Changing a minibinder against the phosphohistidine phosphatase SixA

Target, SixA from Gammaproteobacteria: MLKTLWIMRHGLAESEFDTDFNRALSAVGKSQAADVAEQLIKTEVELPDNMLVSPFRRTQETAQIVHQSLAIDKPFETEDLLVHFADPHLLGDFLLAAKFEKLIVVSHMPIVARLCQYLSPDCEIYGFQTAQVVKIEFDKNGVGKVNHSYLPRV

Starting binder, 65 residues: MRRLTREERLERIIARVIRFIREMRRMLEETDDPDMREVITRLIARVERILAALLRALRRVRRSQ

Structure prediction before any mutation:
């Protein structure tokens, strides 16, 4: 049963790219991801033990930094439902039905904000900054409540 | 407050899934990037499996009434 979900938007991507799919994470974006991961380490009593990541390069590169920083034992996996044009209700239902307990996902606007709103009835999160992490805790009925938000300081 | 039966919940989810598949098929028709085409194709296939499972669940609920 999912207990805790950390929802992360990828860090700032490069301005120049050939295709959007292969648009790289910028140097600033890498610093943002490392900074937010450090905040998680310092603040969270329990860290994520699983990670799912959108297939886009910028989310994959964000995830590499965070996964290494948090020292998650299991390799992160690509999840196609995390793409920005996917359906947030399908994504949320999948995450709740899966066998994850402490999960971090790395994805994009707008789906990260819409996922928060779907999972947490009282959610006041309408947008994410790059590299922002929103923490949701679930009760025994699968109802989510936003607990914390971590913003990049760099 | 309990407004929707299980049948009604399934029907709403199925309608949403069908709309999503239609949207993804339109996106695929307008997408030239091979990497993006592969992602959209995988996503459609996955969601079509979900739809099939939902339709089976709906038939089961209707038979039990």
């Amino acid at each position: 049963m999912l207990k805790t979900l950390w929802i992360m938007r990828h860090g700032l991507a490069e301005s120049e790219f050939d295709t959007d799919f292969n648009r790289a994470l910028s140097a600033v974006g890498k610093s943002q991801a490392a900074d937010v991961a450090e905040q998680l380490i310092k603040t969270e009593v329990e860290l994520p033990d699983n990670m799912l990541v959108s297939p886009f390069r910028r989310t994959q590169e964000t995830a590499q930094i965070v996964h290494q920083s948090l020292a998650i034992d299991k390799p992160f996996e690509t999840e196609d439902l995390l793409v920005h044009f996917a359906d947030p209700h399908l994504l949320g239902d999948f995450l709740l039905a899966a066998k994850f307990e402490k999960l971090i996902v790395v994805s994009h606007m707008p789906i990260v904000a819409r996922l928060c709103q779907y999972l947490s009835p009282d959610c006041e999160i309408y947008g994410f900054q790059t590299a922002q992490v929103v923490k949701i805790e679930f009760d025994k009925n699968g109802v989510g409540k936003v607990n914390h938000s971590y913003l990049p300081r760099v | 407050m309990r407004r929707l039966t299980r049948e009604e919940r399934l029907e709403r989810i199925i309608a949403r899934v069908i709309r999503f598949i239609r949207e993804m098929r339109r996106m695929l028709e307008e997408t030239d990037d091979p990497d993006m085409r592969e992602v959209i194709t995988r996503l459609i296939a996955r969601v079509e499996r979900i739809l099939a499972a939902l339709l089976r669940a709906l038939r089961r609920v209707r038979r039990s009434q």

The site combines loops and short helices of the target. Its F21, P55, F56, L81, F85 and L90 offer nonpolar surface, while E79, D80, D87 and D93 carry negative charge. The binder lays two helices across this patch.

Every structure and binding verdict here is computed, not measured. Each round changes the parent, the best design so far, and only an improvement is carried forward. Residues belong to the binder unless assigned to the target.

Round 1. Is binding impaired by F20->N + D33->Y + R42->Y?

Prediction: Yes, impaired. On helix 1, F20 covers target A86, D87 and L90, whereas the small, polar N20 only grazes D87. Loop residue 33 lets go of target T19, and Y42 on helix 2 cannot keep the salt bridge to target D80. Any of these losses could contribute.

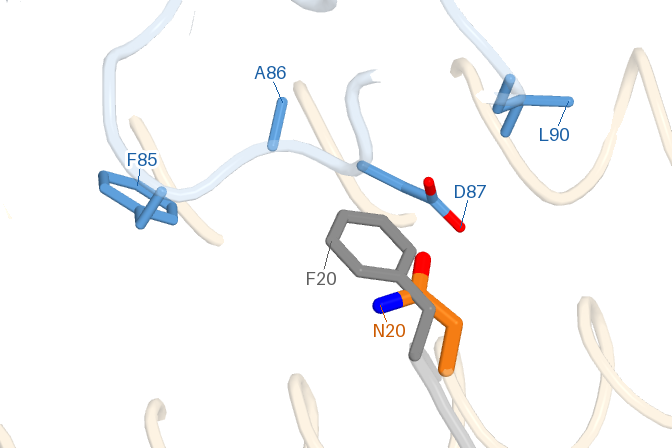
F20->N near target F85, A86, D87 and L90, with the old side chain gray, the new one orange and target residues blue. Here and below, any dashes link polar atoms that lie close in one sampled model; the text counts only contacts that most of the models share.

Round 2. Would swapping the parent for the R16->F variant improve our binder?

Prediction: No, it is a lateral move. R16 on helix 1 pairs with target D87 and touches target H89. Phenylalanine instead rests against target D87 and L90, so nonpolar contact may offset the lost salt bridge.

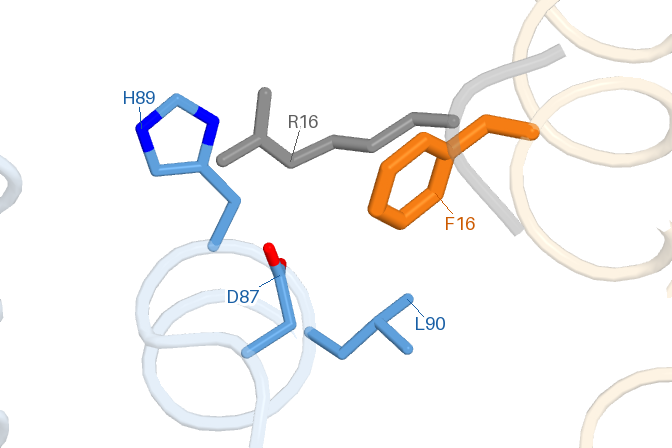
R16->F near target D87, H89 and L90.

Round 3. Does I40->V weaken or strengthen the binder's grip?

Prediction: Neither, the grip is essentially unchanged. Both side chains reach target F85 from helix 2, suggesting that isoleucine's extra carbon is dispensable.

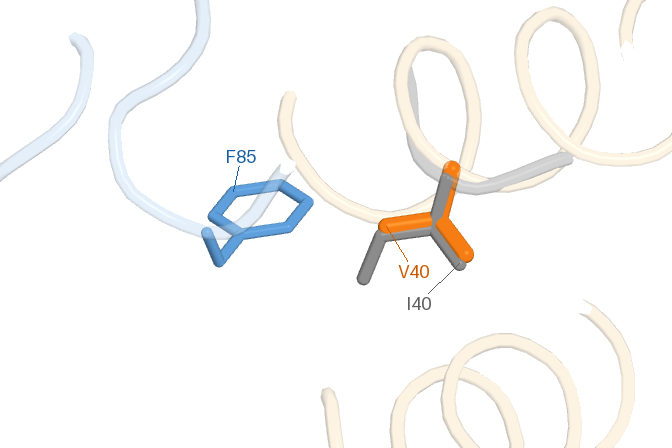
I40->V beside target F85.

Round 4. Does binding get worse or better with L43->R?

Prediction: Much worse, most likely. L43, in the middle of helix 2, lies against target D80 and L81. The variant cannot be placed reliably on the target, so its contacts are unknown. A long, charged side chain probably fits this largely nonpolar spot poorly, despite the nearby acid.

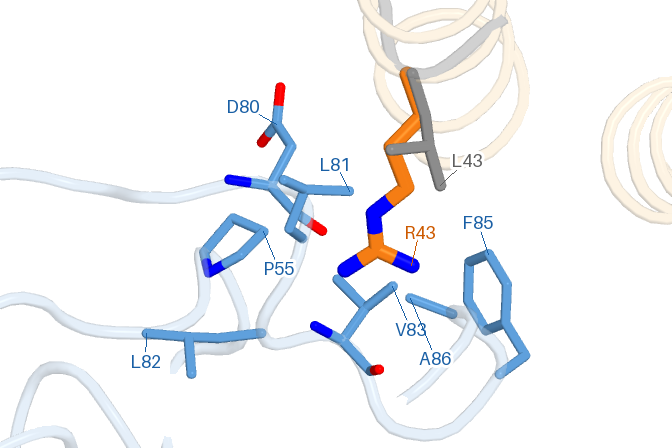
L43->R laid onto the parent's pose, near target D80, L81, V83 and F85.

Round 5. Would R16->K + V39->N + V47->A strengthen the hold on the target?

Prediction: No, it weakens it greatly. K16 leaves target D87 for target D93 and Y118. On helix 2, V39 touches target F21 and P55, while N39 sets a polar amide against the target's F21 and F56 rings. A47 loses valine's contact with target L90. Poorer nonpolar packing is a plausible cause, though no change is isolated.

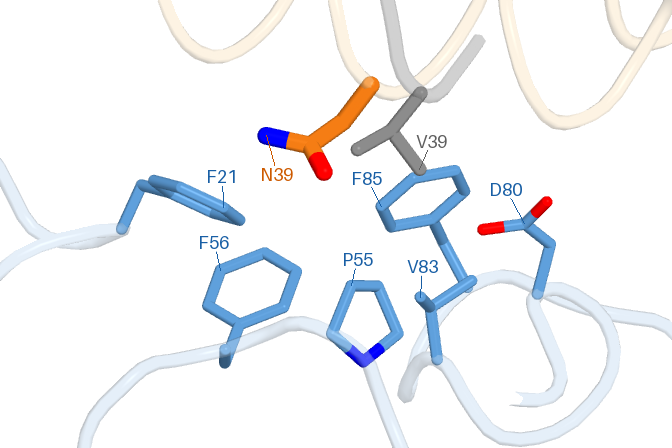
V39->N near target F21, P55, F56 and F85.

Round 6. Is the D33->H variant worth pursuing?

Prediction: Not for binding, which stays about the same. Histidine leans on target T19 as aspartate does, so this loop position seems not to need a negative charge.

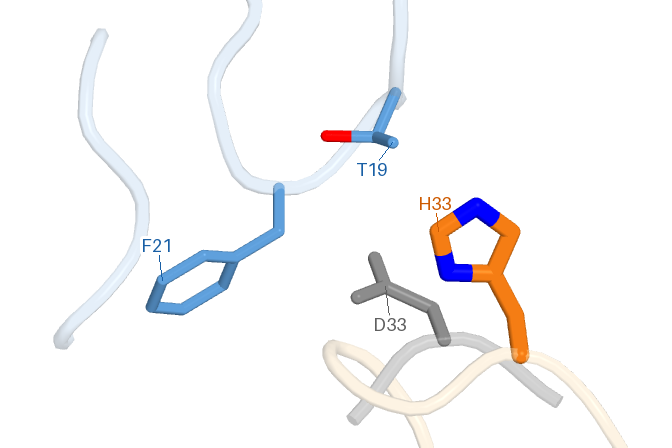
D33->H near target T19 and F21.

Round 7. Is binding impaired by M24->Y + V39->R + R42->Y?

Prediction: Yes, severely. Position 24 on helix 1 trades contact with target F85 for a hydrogen bond to the backbone of target D87. R39 brings charge among target F21, F56 and F85, where shedding its water is probably costly. Salt bridges from position 42 to target D80 and from R16 to target D87 also disappear, so the blame may be shared.

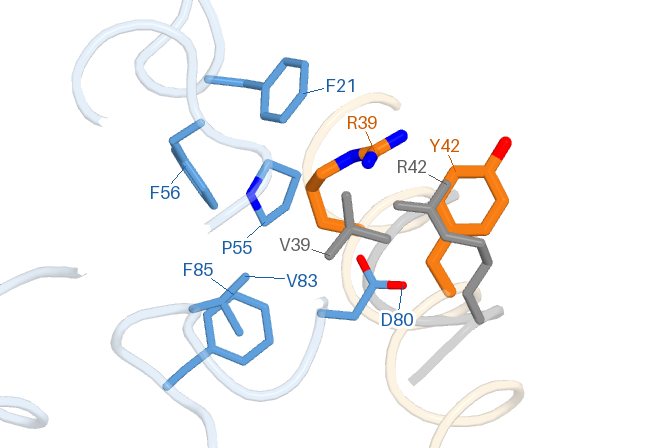
V39->R + R42->Y near target F21, F56, D80 and F85.

Round 8. Would replacing the parent with the I13->R variant improve binding?

Prediction: Yes, an improvement. I13 on helix 1 makes no lasting contact with the target, but arginine forms a salt bridge to target D93. Its length and charge apparently recruit an unused acid without disturbing other contacts. This variant becomes the parent.

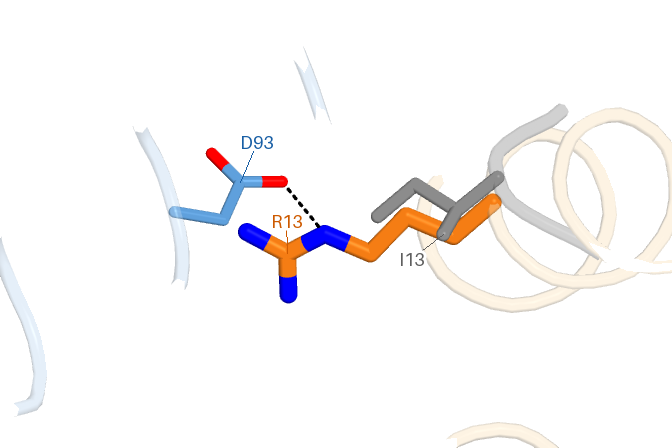
I13->R beside target D93.

Round 9. Does M36->E loosen or tighten the grip?

Prediction: Neither, it is much the same. M36 on helix 2 touches target F21, F56 and F85. Glutamate keeps the first two but sits near the like charge of target D20. The contacts do not explain why this is tolerated.

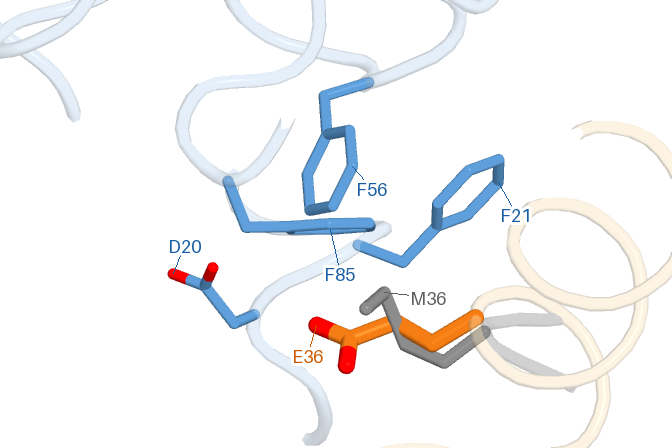
M36->E near target D20, F21, F56 and F85.

Round 10. Is binding worse or better with R2->Y + R16->Y + R46->K?

Prediction: Most likely neither. Loop position 2 stays off the target. Y16 replaces the salt bridge to target D87 with a hydrogen bond. On helix 2, K46 keeps arginine's salt bridge to target E79 and contact with target L81, and adds target F94. The changes may each be neutral, or may cancel.

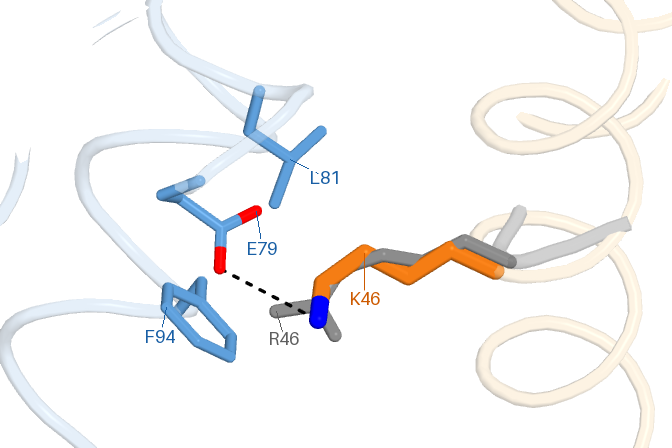
R46->K near target E79, L81 and F94.

Round 11. Would R13->K + F20->L + L43->W strengthen the grip?

Prediction: No, it weakens it sharply. K13 still pairs with target D93, which directs suspicion to the other changes. L20 loses the ring's contacts with target A86 and L90. W43 keeps target D80 and L81 but meets target A86 instead of F85, and may be too bulky there.

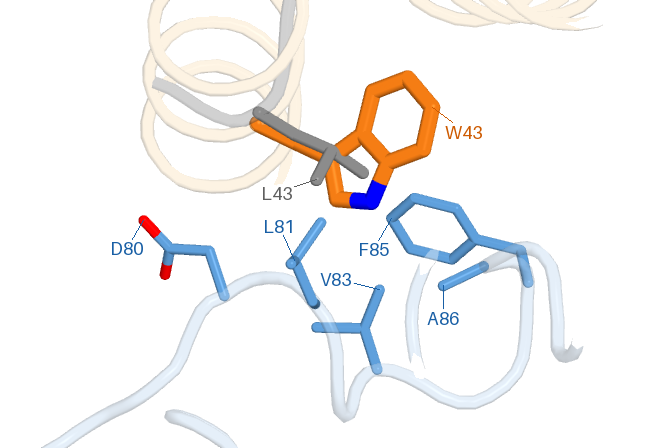
L43->W near target D80, L81, F85 and A86.

Round 12. Is M1->L worth pursuing for binding?

Prediction: No, binding is essentially unchanged. Neither side chain engages the target from this end of the chain.

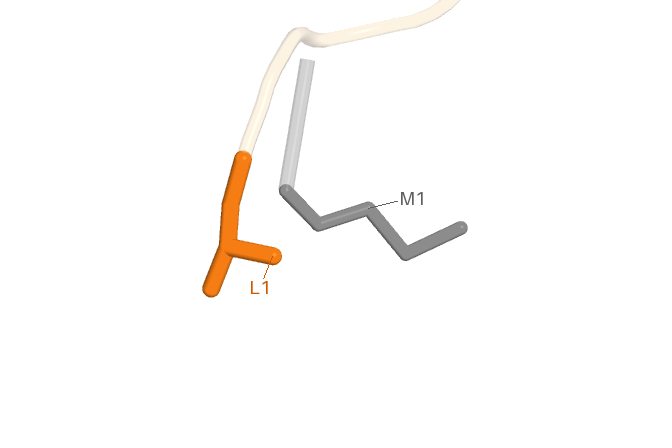
M1->L, with no target residue close enough to draw.

Round 13. Does binding suffer with R13->M + M36->E + A45->D?

Prediction: No, it is preserved. M13 gives up the salt bridge and only brushes target L90 and D93. E36 again loses target F85 and approaches target D20, while position 45 on helix 2 stays out of contact. Given round 8, a loss would be reasonable, and the contacts do not account for its absence.

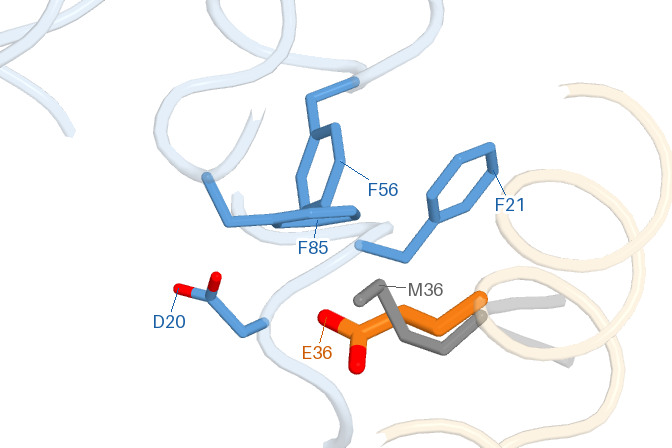
M36->E among target D20, F21, F56 and F85.

Round 14. Would trading the parent for R16->Y + D35->E + R46->K improve the binder?

Prediction: No, it is a sideways step. Y16 again hydrogen-bonds to target D87, and K46 again adds target F94. Early in helix 2, E35 keeps aspartate's contact with target F21 and hydrogen bond to target N22, so either acid seems to serve.

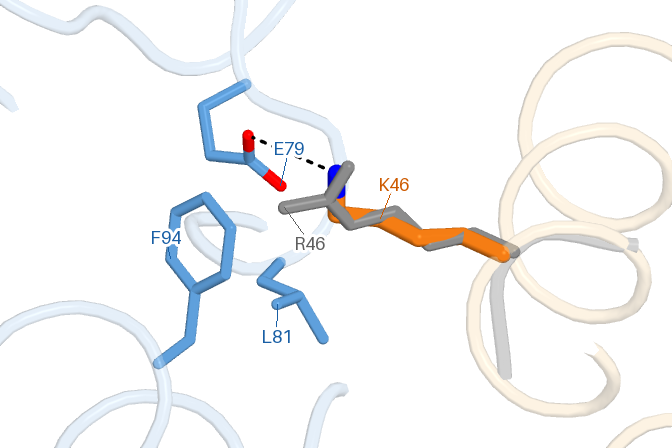
R46->K beside target E79, L81 and F94.

Round 15. Does R2->Y + V17->A + R46->K weaken or strengthen the grip?

Prediction: It strengthens it. Y2 remains off the target, and K46 adds target F94 while keeping target E79 and L81. On helix 1, A17 retains little of valine's contact with target L90, but R16 now reaches that leucine and R13 lies against its partner, target D93.

The smaller residue may let helix 1 settle closer. However, round 10, which shares Y2 and K46, also changes R16, so alanine's effect is not isolated. All three changes enter the parent.

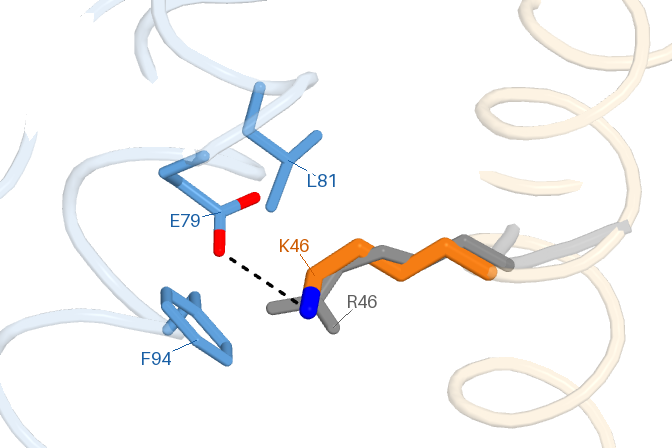
R46->K with target E79, L81 and F94.

Round 16. Does binding get worse or better with R13->F + M36->I + K46->R?

Prediction: Far worse, most likely. F13 touches target D93 but cannot pair with its charge. I36 loses target F85, R46 loses target F94, and D33 slips from target T19. Round 13 tolerates similar losses at 13 and 36, so the new shapes or the accumulated losses may be responsible.

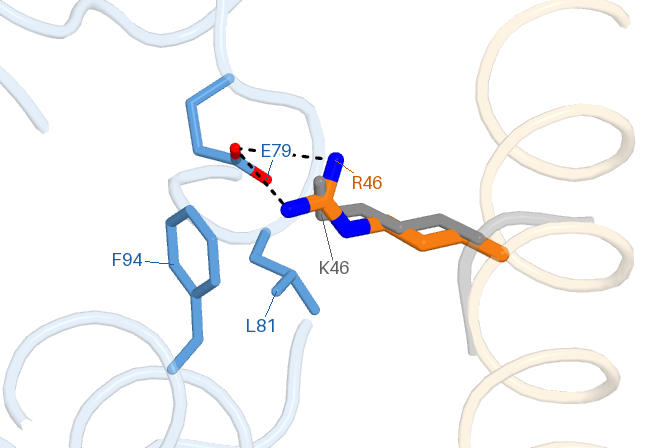
K46->R near target E79, L81 and F94.

Round 17. Is L43->R worth pursuing in this parent?

Prediction: No, it binds far worse. Leucine rests on target D80 and L81, and arginine again leaves no trustworthy bound arrangement. The repeat suggests a problem local to this position.

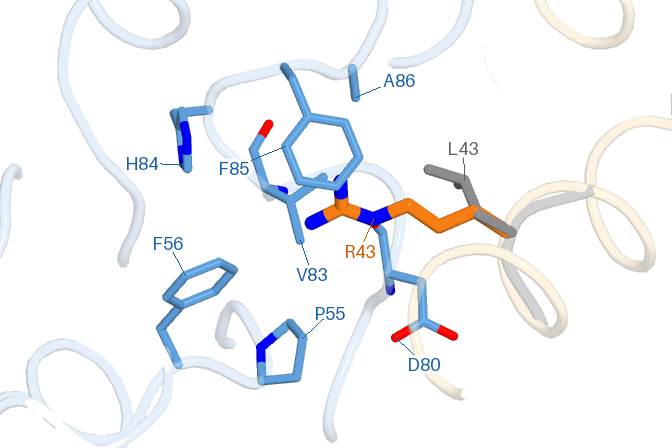
L43->R laid onto the parent's pose, near target P55, D80, V83 and F85.

The best design comes from round 15, carries R2->Y + I13->R + V17->A + R46->K, and is predicted to bind far better than the start, with a confidently modelled interface: MYRLTREERLERRIARAIRFIREMRRMLEETDDPDMREVITRLIAKVERILAALLRALRRVRRSQ

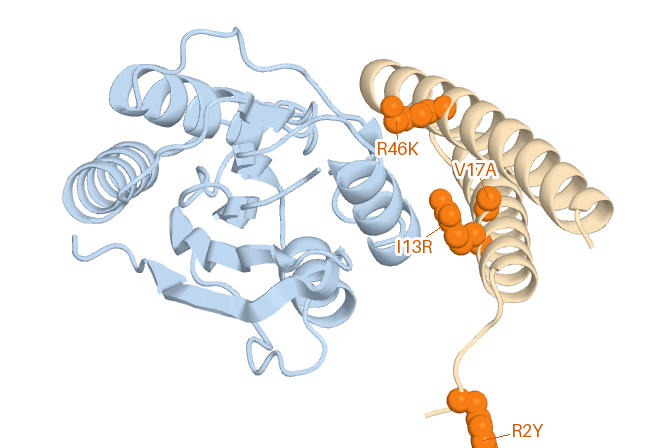
The final complex, with the target pale blue, the binder pale orange and side chains that differ from the start as orange spheres.

Against this target, the predictions favor a nonpolar center: F20 over target A86 and L90, V47 on target L90, V39 against target F21 and P55, L43 on target L81, and M24, M27 and I40 around target F85. Around it they favor positive side chains, with R13, R16, R42 and K46 meeting target D93, D87, D80 and E79 respectively. Alanine at 17 belongs to the best combination.

There is predicted latitude for aromatics at 16, histidine at 33, glutamate at 35 or 36, and valine at 40. The clearest thing to avoid is arginine at 43. On the less direct evidence of combined changes, the predictions also disfavor tryptophan at 43, polar or charged residues at 39, and removing either the ring at 20 or the salt bridge at 42.